User: The target is a helix-turn-helix domain-containing protein from Actinomycetota: MARTAECAAPEGNQDCGEWMTVIEMQEYMRASRNKAYDLIWSGEIDSYRLGRKLLVSRSSVDAYIESRSGRK

The starting nanobody, numbered sequentially like the target, is: QVQLAESGGGLVQAGGSLRLSCAASGRTDSLHAMGWFRQAPGKERDFVAGIFFYDGEEYYADSVKGRFTITRDNYKNTLYLQMDSLKPEDTAVYYCKGMANDYETYYSVHVWGQGTLVTVSS

A model of the two together, with the target as the first chain:
């Protein structure tokens, strides 16, 4: 199981800052787990399975937040 | 390339039970979540229940908690929805949804089944 060094990233994307876990997404957005799951299921937030981890694209989270920036 | 096929829909009396199945085929090793949505006549497609494969956690819409149970057969790549204590408001077309890795883009693709009709008569 413990084959990952400092960061988990998809093989074709080495930007470790690009990927985060669902828990990290919740902290980053200050969102509940239910809200995070809603966004993943809706397709608003991109996810990717790497082994036994579910990774979330930071770029997609930033895009989501920016799309709502006119609302506070 | 994941394909989803639903089955098990039909007509049932209020208070009854029904079990839906969703069989996944194709690149099923790329799947990382499966779930159920439903669309009642004249309404938007709403989330019902889902499972993320990485932790096996089940997530339910409030309207079905305690009545519906989602399960997955790891060996058959099949998702089930056990629907108990059915009400007329549960009448809808039920869709299976999958989320799978796209190995060209390294993002998820969302895949839908064709739907199975559930009618709950009062």
């Amino acid at each position: 199981m413990a084959r990952t060094a400092e960061c988990a990233a998809p093989e074709g994307n080495q930007d470790c800052g690009e990927w985060m876990t669902v828990i990290e997404m919740q902290e980053y957005m200050r969102a509940s787990r239910n809200k995070a799951y809603d966004l993943i299921w809706s397709g608003e937030i991109d996810s990717y399975r790497l082994g036994r981890k579910l990774l979330v694209s930071r770029s997609s989270v930033d895009a989501y937040i920016e799309s709502r920036s006119g609302r506070k | 390339q994941v394909q989803l096929a639903e089955s098990g829909g039909g007509l049932v009396q209020a208070g009854g039970s029904l079990r839906l199945s969703c069989a996944a085929s194709g690149r099923t090793d790329s799947l990382h979540a499966m779930g159920w949505f439903r669309q009642a006549p004249g309404k938007e497609r709403d989330f019902v229940a889902g499972i993320f494969f990485y932790d096996g956690e089940e997530y339910y819409a409030d309207s079905v908690k305690g009545r519906f149970t989602i399960t997955r057969d790891n060996y058959k790549n099949t998702l089930y929805l056990q629907m108990d204590s059915l009400k007329p408001e549960d009448t809808a077309v039920y869709y299976c949804k999958g989320m799978a890795n796209d190995y060209e883009t390294y993002y998820s693709v969302h895949v839908w089944g064709q739907g199975t009709l559930v009618t709950v008569s009062s």

Advisor: Every structure and outcome here is computed, and none has been checked by experiment.

User: What does the first round, Y106R in the nanobody's CDR3, do?

Advisor: The predicted effect is neutral. Tyr106 lies against the target's Pro10 and Tyr48. The arginine variant cannot be placed reliably, so its contacts offer no explanation. The starting design remains the incumbent.

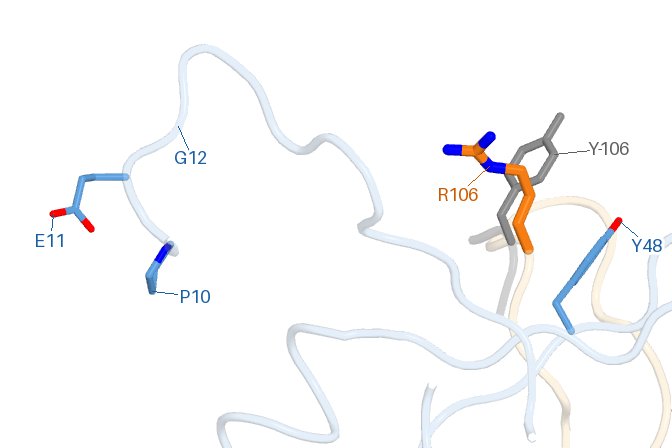
Y106R near target Pro10 and Tyr48, with the old side chain gray, the new one orange and target residues blue. These views use one predicted model apiece and draw its polar contacts as dashes; some don't hold up in repeat predictions, and the text doesn't count them.

User: How about F52I in CDR2 together with Y106H?

Advisor: This pair has a negative predicted effect. Phe52 sits against a hydrophobic patch formed by target Tyr37, Ile40, Trp41 and Leu54. A smaller, branched isoleucine might cover it less well, but the variant's pose is uncertain and the Tyr106 replacement could also contribute.

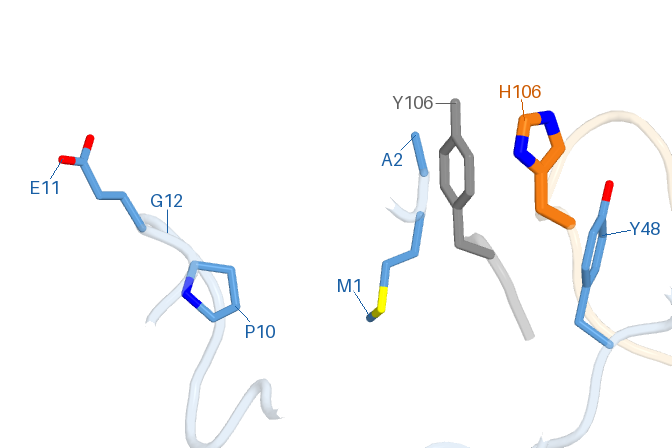
Y106H with target Pro10, Glu11, Gly12 and Tyr48.

User: And Y54K in CDR2 with H110S in CDR3?

Advisor: The predicted effect is negative. Tyr54 rests on target Lys53 and Leu54, while His110 only grazes the stretch from Ile40 to Gly43. Lysine would bring positive charge to an already basic strand, though with paired substitutions and no dependable pose, that cause is a guess.

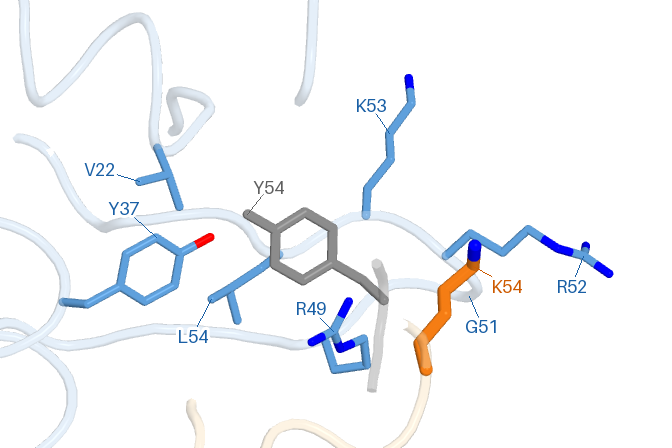
Y54K with target Tyr37, Arg49, Lys53 and Leu54.

User: What happens with L31Q in CDR1?

Advisor: The prediction is essentially unchanged, and the incumbent stays. Leu31 only brushes target Arg49, so it may have little to lose. Where the glutamine would sit is unresolved.

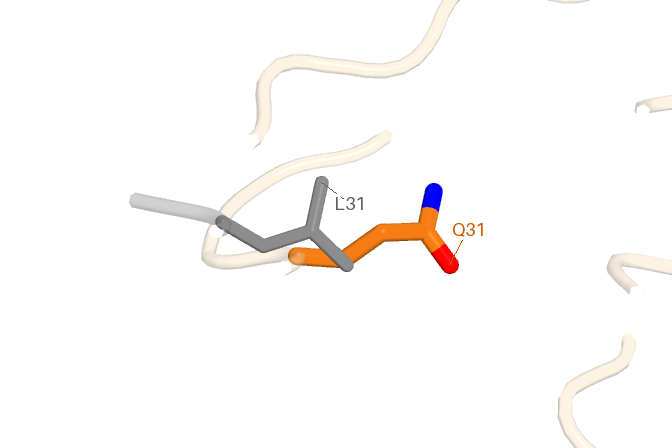
L31Q, with no target residue near enough to draw.

User: Next come G50S and Y59F, both in CDR2. How do they fare?

Advisor: Their predicted effect is positive, making this the new incumbent. Gly50 hardly reaches target Trp41, whereas serine sits against it, perhaps filling a small gap. Phe59, lacking the tyrosine hydroxyl, keeps target Tyr37 and adds Asn34. The binder's Tyr54 now meets that same Tyr37, and Asp55 hydrogen-bonds to it. The loop seems to fit this helix more closely, but neither substitution can be credited alone.

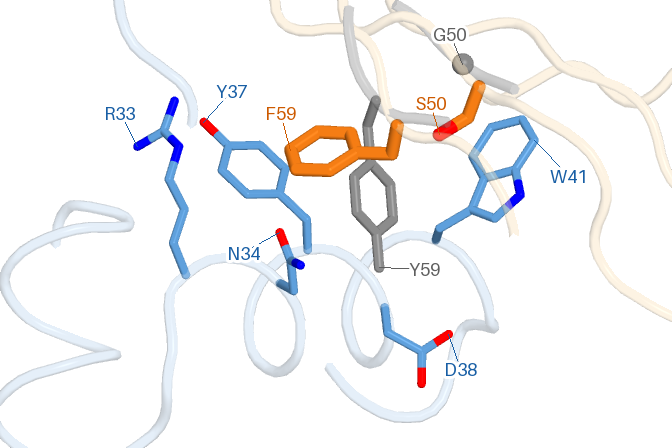
Y59F and G50S with target Asn34, Tyr37 and Trp41.

User: What does M34L in CDR1 do to that incumbent?

Advisor: It has a negative predicted effect. Methionine and leucine both just skim target Trp41, while the distant Tyr106 loses target Gly12. This position usually faces a nanobody's core, so an indirect shift of the loops is plausible, but the local contacts do not explain the result.

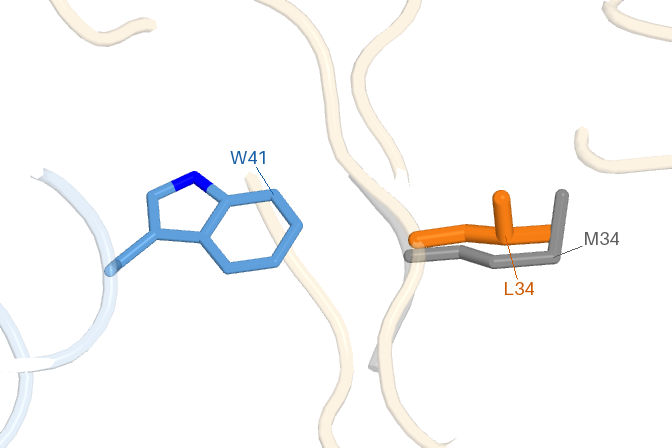
M34L with target Trp41.

User: What about F53S in CDR2 with Y107E in CDR3?

Advisor: Negative is the predicted effect here. Phe53 makes only glancing contact with target Arg49, and Tyr107 leans on target Trp19 and Asp46. Glutamate could be repelled by that aspartate, although the modelled placement is unreliable and losing the Phe53 ring may matter too.

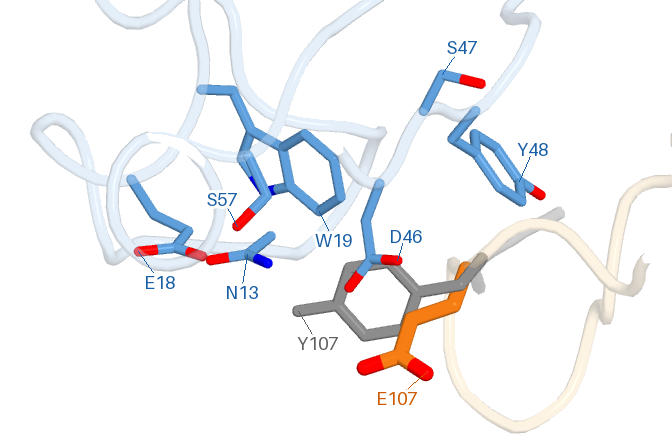
Y107E with target Trp19, Asp46 and Tyr48.

User: And D102S in CDR3?

Advisor: The predicted effect comes out negative. Asp102 has a marginal contact with target Tyr48, and serine holds no consistent contact. Elsewhere, the backbone of Leu31 gains a hydrogen bond to target Arg49, and His32 reaches target Leu54. These changes hardly account for the decline, so the aspartate may help shape its own loop.

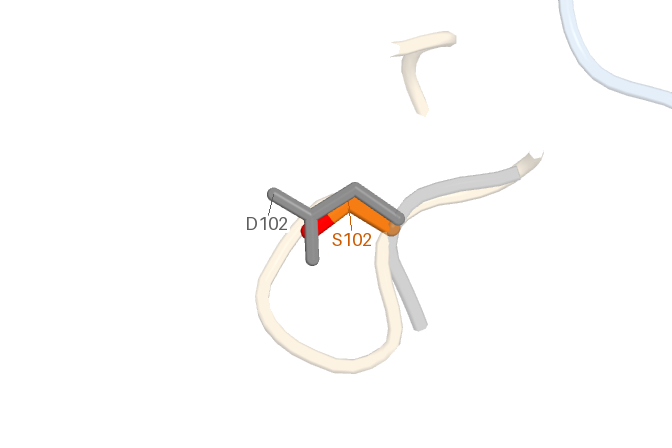
D102S, with no target residue within drawing range.

User: Suppose D102S comes with H32Y in CDR1?

Advisor: Together they have a negative predicted effect. Tyr32 keeps histidine's contact with target Arg49, reaches Leu54 and hydrogen-bonds to Ser47, while Ser102 just grazes target Tyr48. However, Tyr54 and Asp55 lose their hydrogen bonds to target Tyr37, and the Tyr54 ring leaves it and meets target Arg52. Gains in CDR1 may come at CDR2's expense, but D102S is unfavorable by itself, so H32Y's share is unclear.

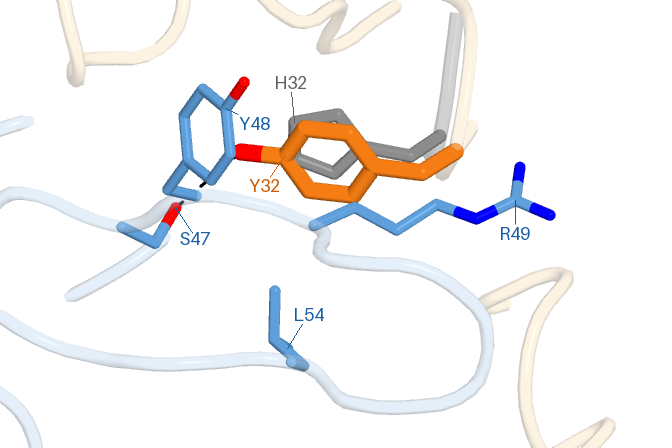
H32Y with target Ser47, Arg49 and Leu54.

User: How does F59M in CDR2 turn out?

Advisor: For this substitution the predicted effect is negative. Phe59 covers target Asn34 and Tyr37, and the methionine variant settles into no trustworthy pose. A flat ring probably suits this helix surface better than a flexible chain does.

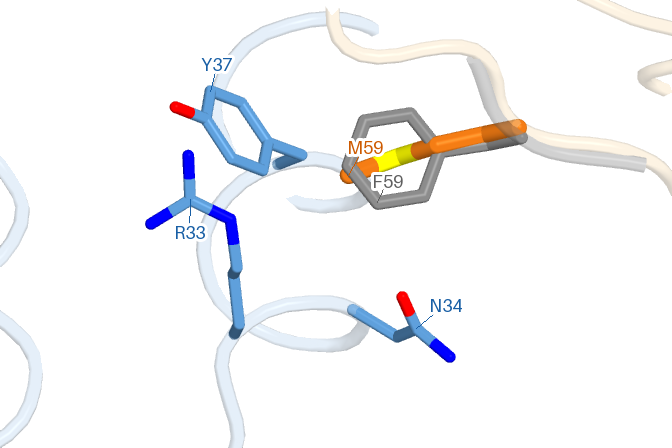
F59M with target Arg33, Asn34 and Tyr37.

User: What about Y54W with Y106L?

Advisor: The pair's predicted effect is negative. Trp54 still touches target Tyr37 and Leu54, but gives up tyrosine's hydrogen bond to Tyr37 and its contacts with Arg49 and Lys53. Leu106 keeps target Pro10 and Tyr48 but loses Gly12. Phe52 also slips off target Ile40 and Leu54, which suggests that the bulkier ring displaces its neighbor, though the substitutions are not separated.

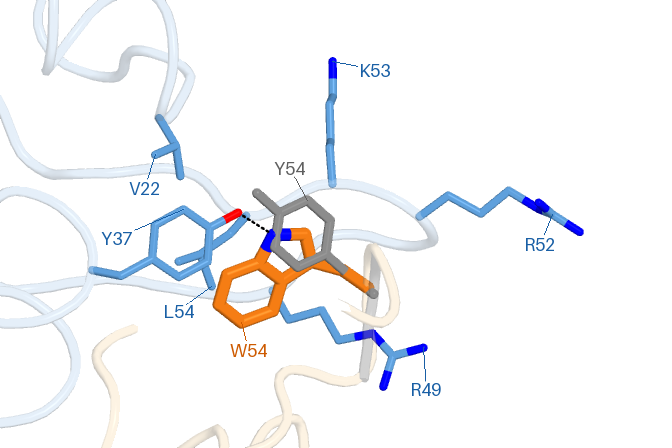
Y54W with target Tyr37, Arg49, Lys53 and Leu54.

User: What does E57Y in CDR2 bring?

Advisor: It brings a negative predicted effect. Glu57 forms a salt bridge with target Arg33. Tyrosine touches Arg33 and Tyr37 and hydrogen-bonds to Asn34, but the bridge disappears, Phe59 loses target Tyr37 and Tyr106 loses target Gly12. The new ring may be competing with Phe59 for the same surface.

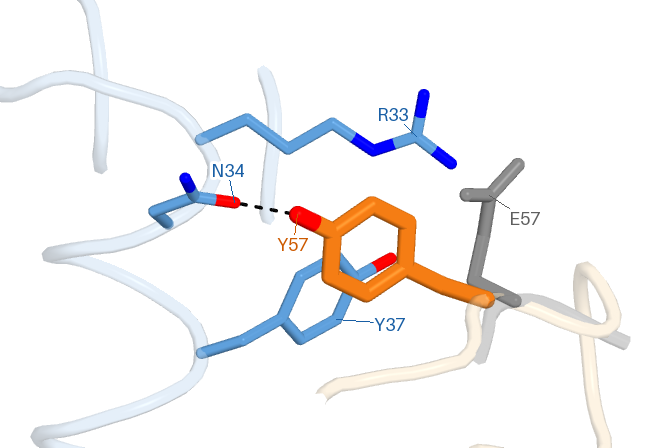
E57Y with target Arg33, Asn34 and Tyr37.

User: And Y54F combined with Y107R?

Advisor: The predicted effect is positive, and both enter the incumbent. Phe54 stays against target Tyr37, Arg49 and Leu54, without the hydrogen bond or the Lys53 contact. Arg107 gives up target Trp19 but forms a salt bridge with Asp46. Asp55 settles against target Tyr37, while Tyr106 loses target Gly12. The charge pairing is an appealing explanation, though either substitution could be responsible.

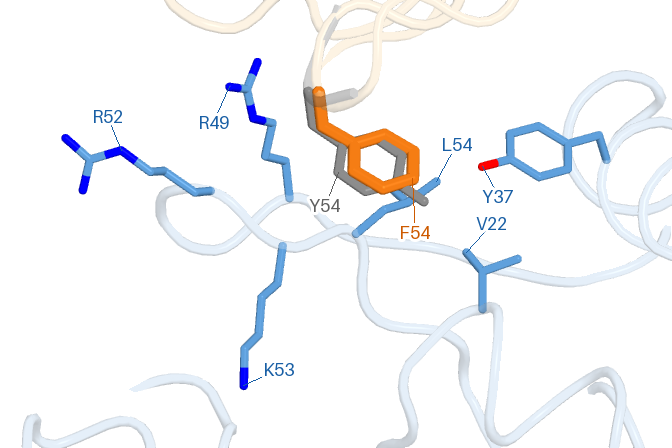
Y54F with target Tyr37, Arg49 and Leu54.

User: What if that arginine is replaced, with R107W?

Advisor: The predicted effect is strongly negative. Tryptophan touches target Trp19, Asp46 and Ser57, yet cannot make the salt bridge. With nothing else changed, this suggests that a positive charge beside Asp46 is worth more than broad aromatic contact, although tryptophan's bulk may also hurt.

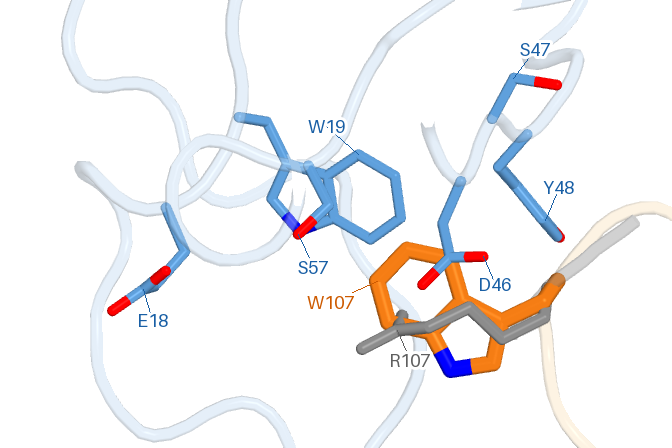
R107W with target Trp19, Asp46 and Ser57.

User: How does E57R fare?

Advisor: Its predicted effect is positive, so it joins the incumbent. Like glutamate, arginine lies along target Arg33 and Tyr37, but the salt bridge gives way to neighboring positive charges. The contacts do not explain the gain. The bridge appears dispensable, so its loss alone probably does not account for the E57Y result.

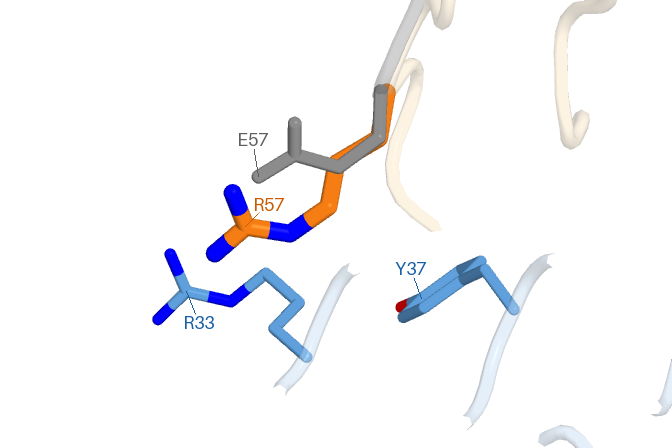
E57R with target Arg33 and Tyr37.

User: What about L31M and A33S in CDR1?

Advisor: These have a negative predicted effect. Leu31 has no lasting contact, whereas Met31 hydrogen-bonds through its backbone to target Arg49, as Asp29 now does. Ser33 touches target Trp41 just as alanine does, and His32 gains a hydrogen bond to target Ser47. Meanwhile Phe54 picks up target Val22 but loses Arg49, Arg52 and Lys53, which it touches in the incumbent. CDR1 may again be gaining at CDR2's expense, with neither substitution singled out.

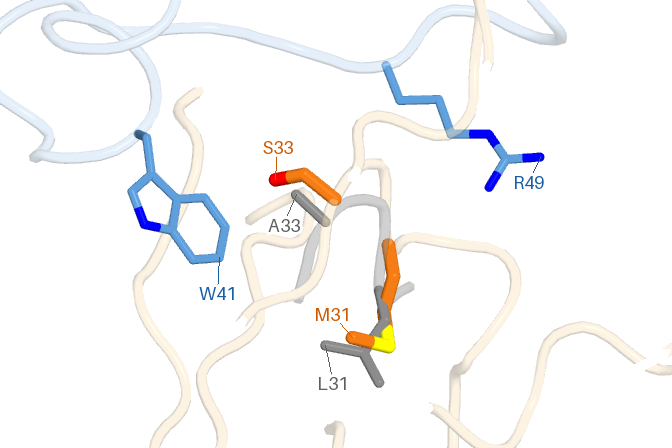
A33S and L31M with target Trp41 and Arg49.

User: Which design is best overall?

Advisor: The incumbent carrying G50S, Y54F, E57R, Y59F and Y107R is predicted to be far better than the start, with moderate confidence in its interface. Its sequence is: QVQLAESGGGLVQAGGSLRLSCAASGRTDSLHAMGWFRQAPGKERDFVASIFFFDGREFYADSVKGRFTITRDNYKNTLYLQMDSLKPEDTAVYYCKGMANDYETYRSVHVWGQGTLVTVSS

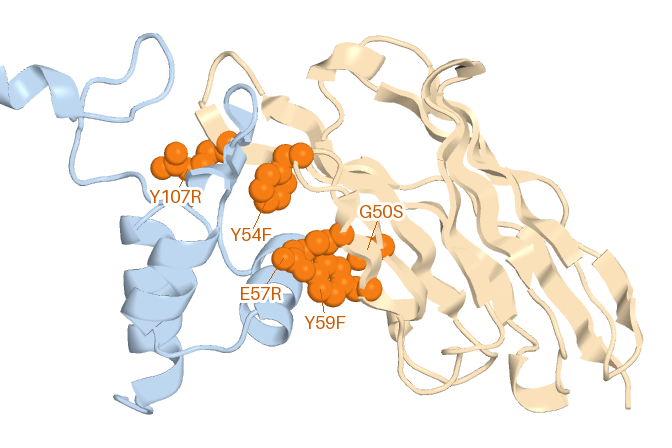
The final complex, with the target pale blue, the binder pale orange and side chains that differ from the start as orange spheres.

User: What does this target want from a binder?

Advisor: The predictions favor a snug, mostly hydrophobic enclosure for target Trp41, built from the binder's Ala33, Phe37, Phe47, Ser50, Phe52 and Met99, with Lys97 hydrogen-bonding to the tryptophan's backbone. Around target Tyr37, they favor phenylalanines at binder positions 52, 54 and 59, a hydrogen bond from Asp55, and arginine at 57.

Along the target's Ser47 to Arg49 strand, the favored design makes hydrogen bonds through Ser108 and Asn101, and sets Tyr103 and Tyr106 against target Tyr48. Beside target Asp46, the predictions prefer a positively charged arginine at binder position 107.

They disfavor tryptophan at 107 most strongly, along with tyrosine at 57, methionine at 59, leucine at 34 and serine at 102. Lysine or tryptophan at 54, isoleucine at 52 and glutamate at 107 are also suspect, though seen only in pairs. Extra contacts are no sure gain, especially when they come with CDR2 losing its hold on the target.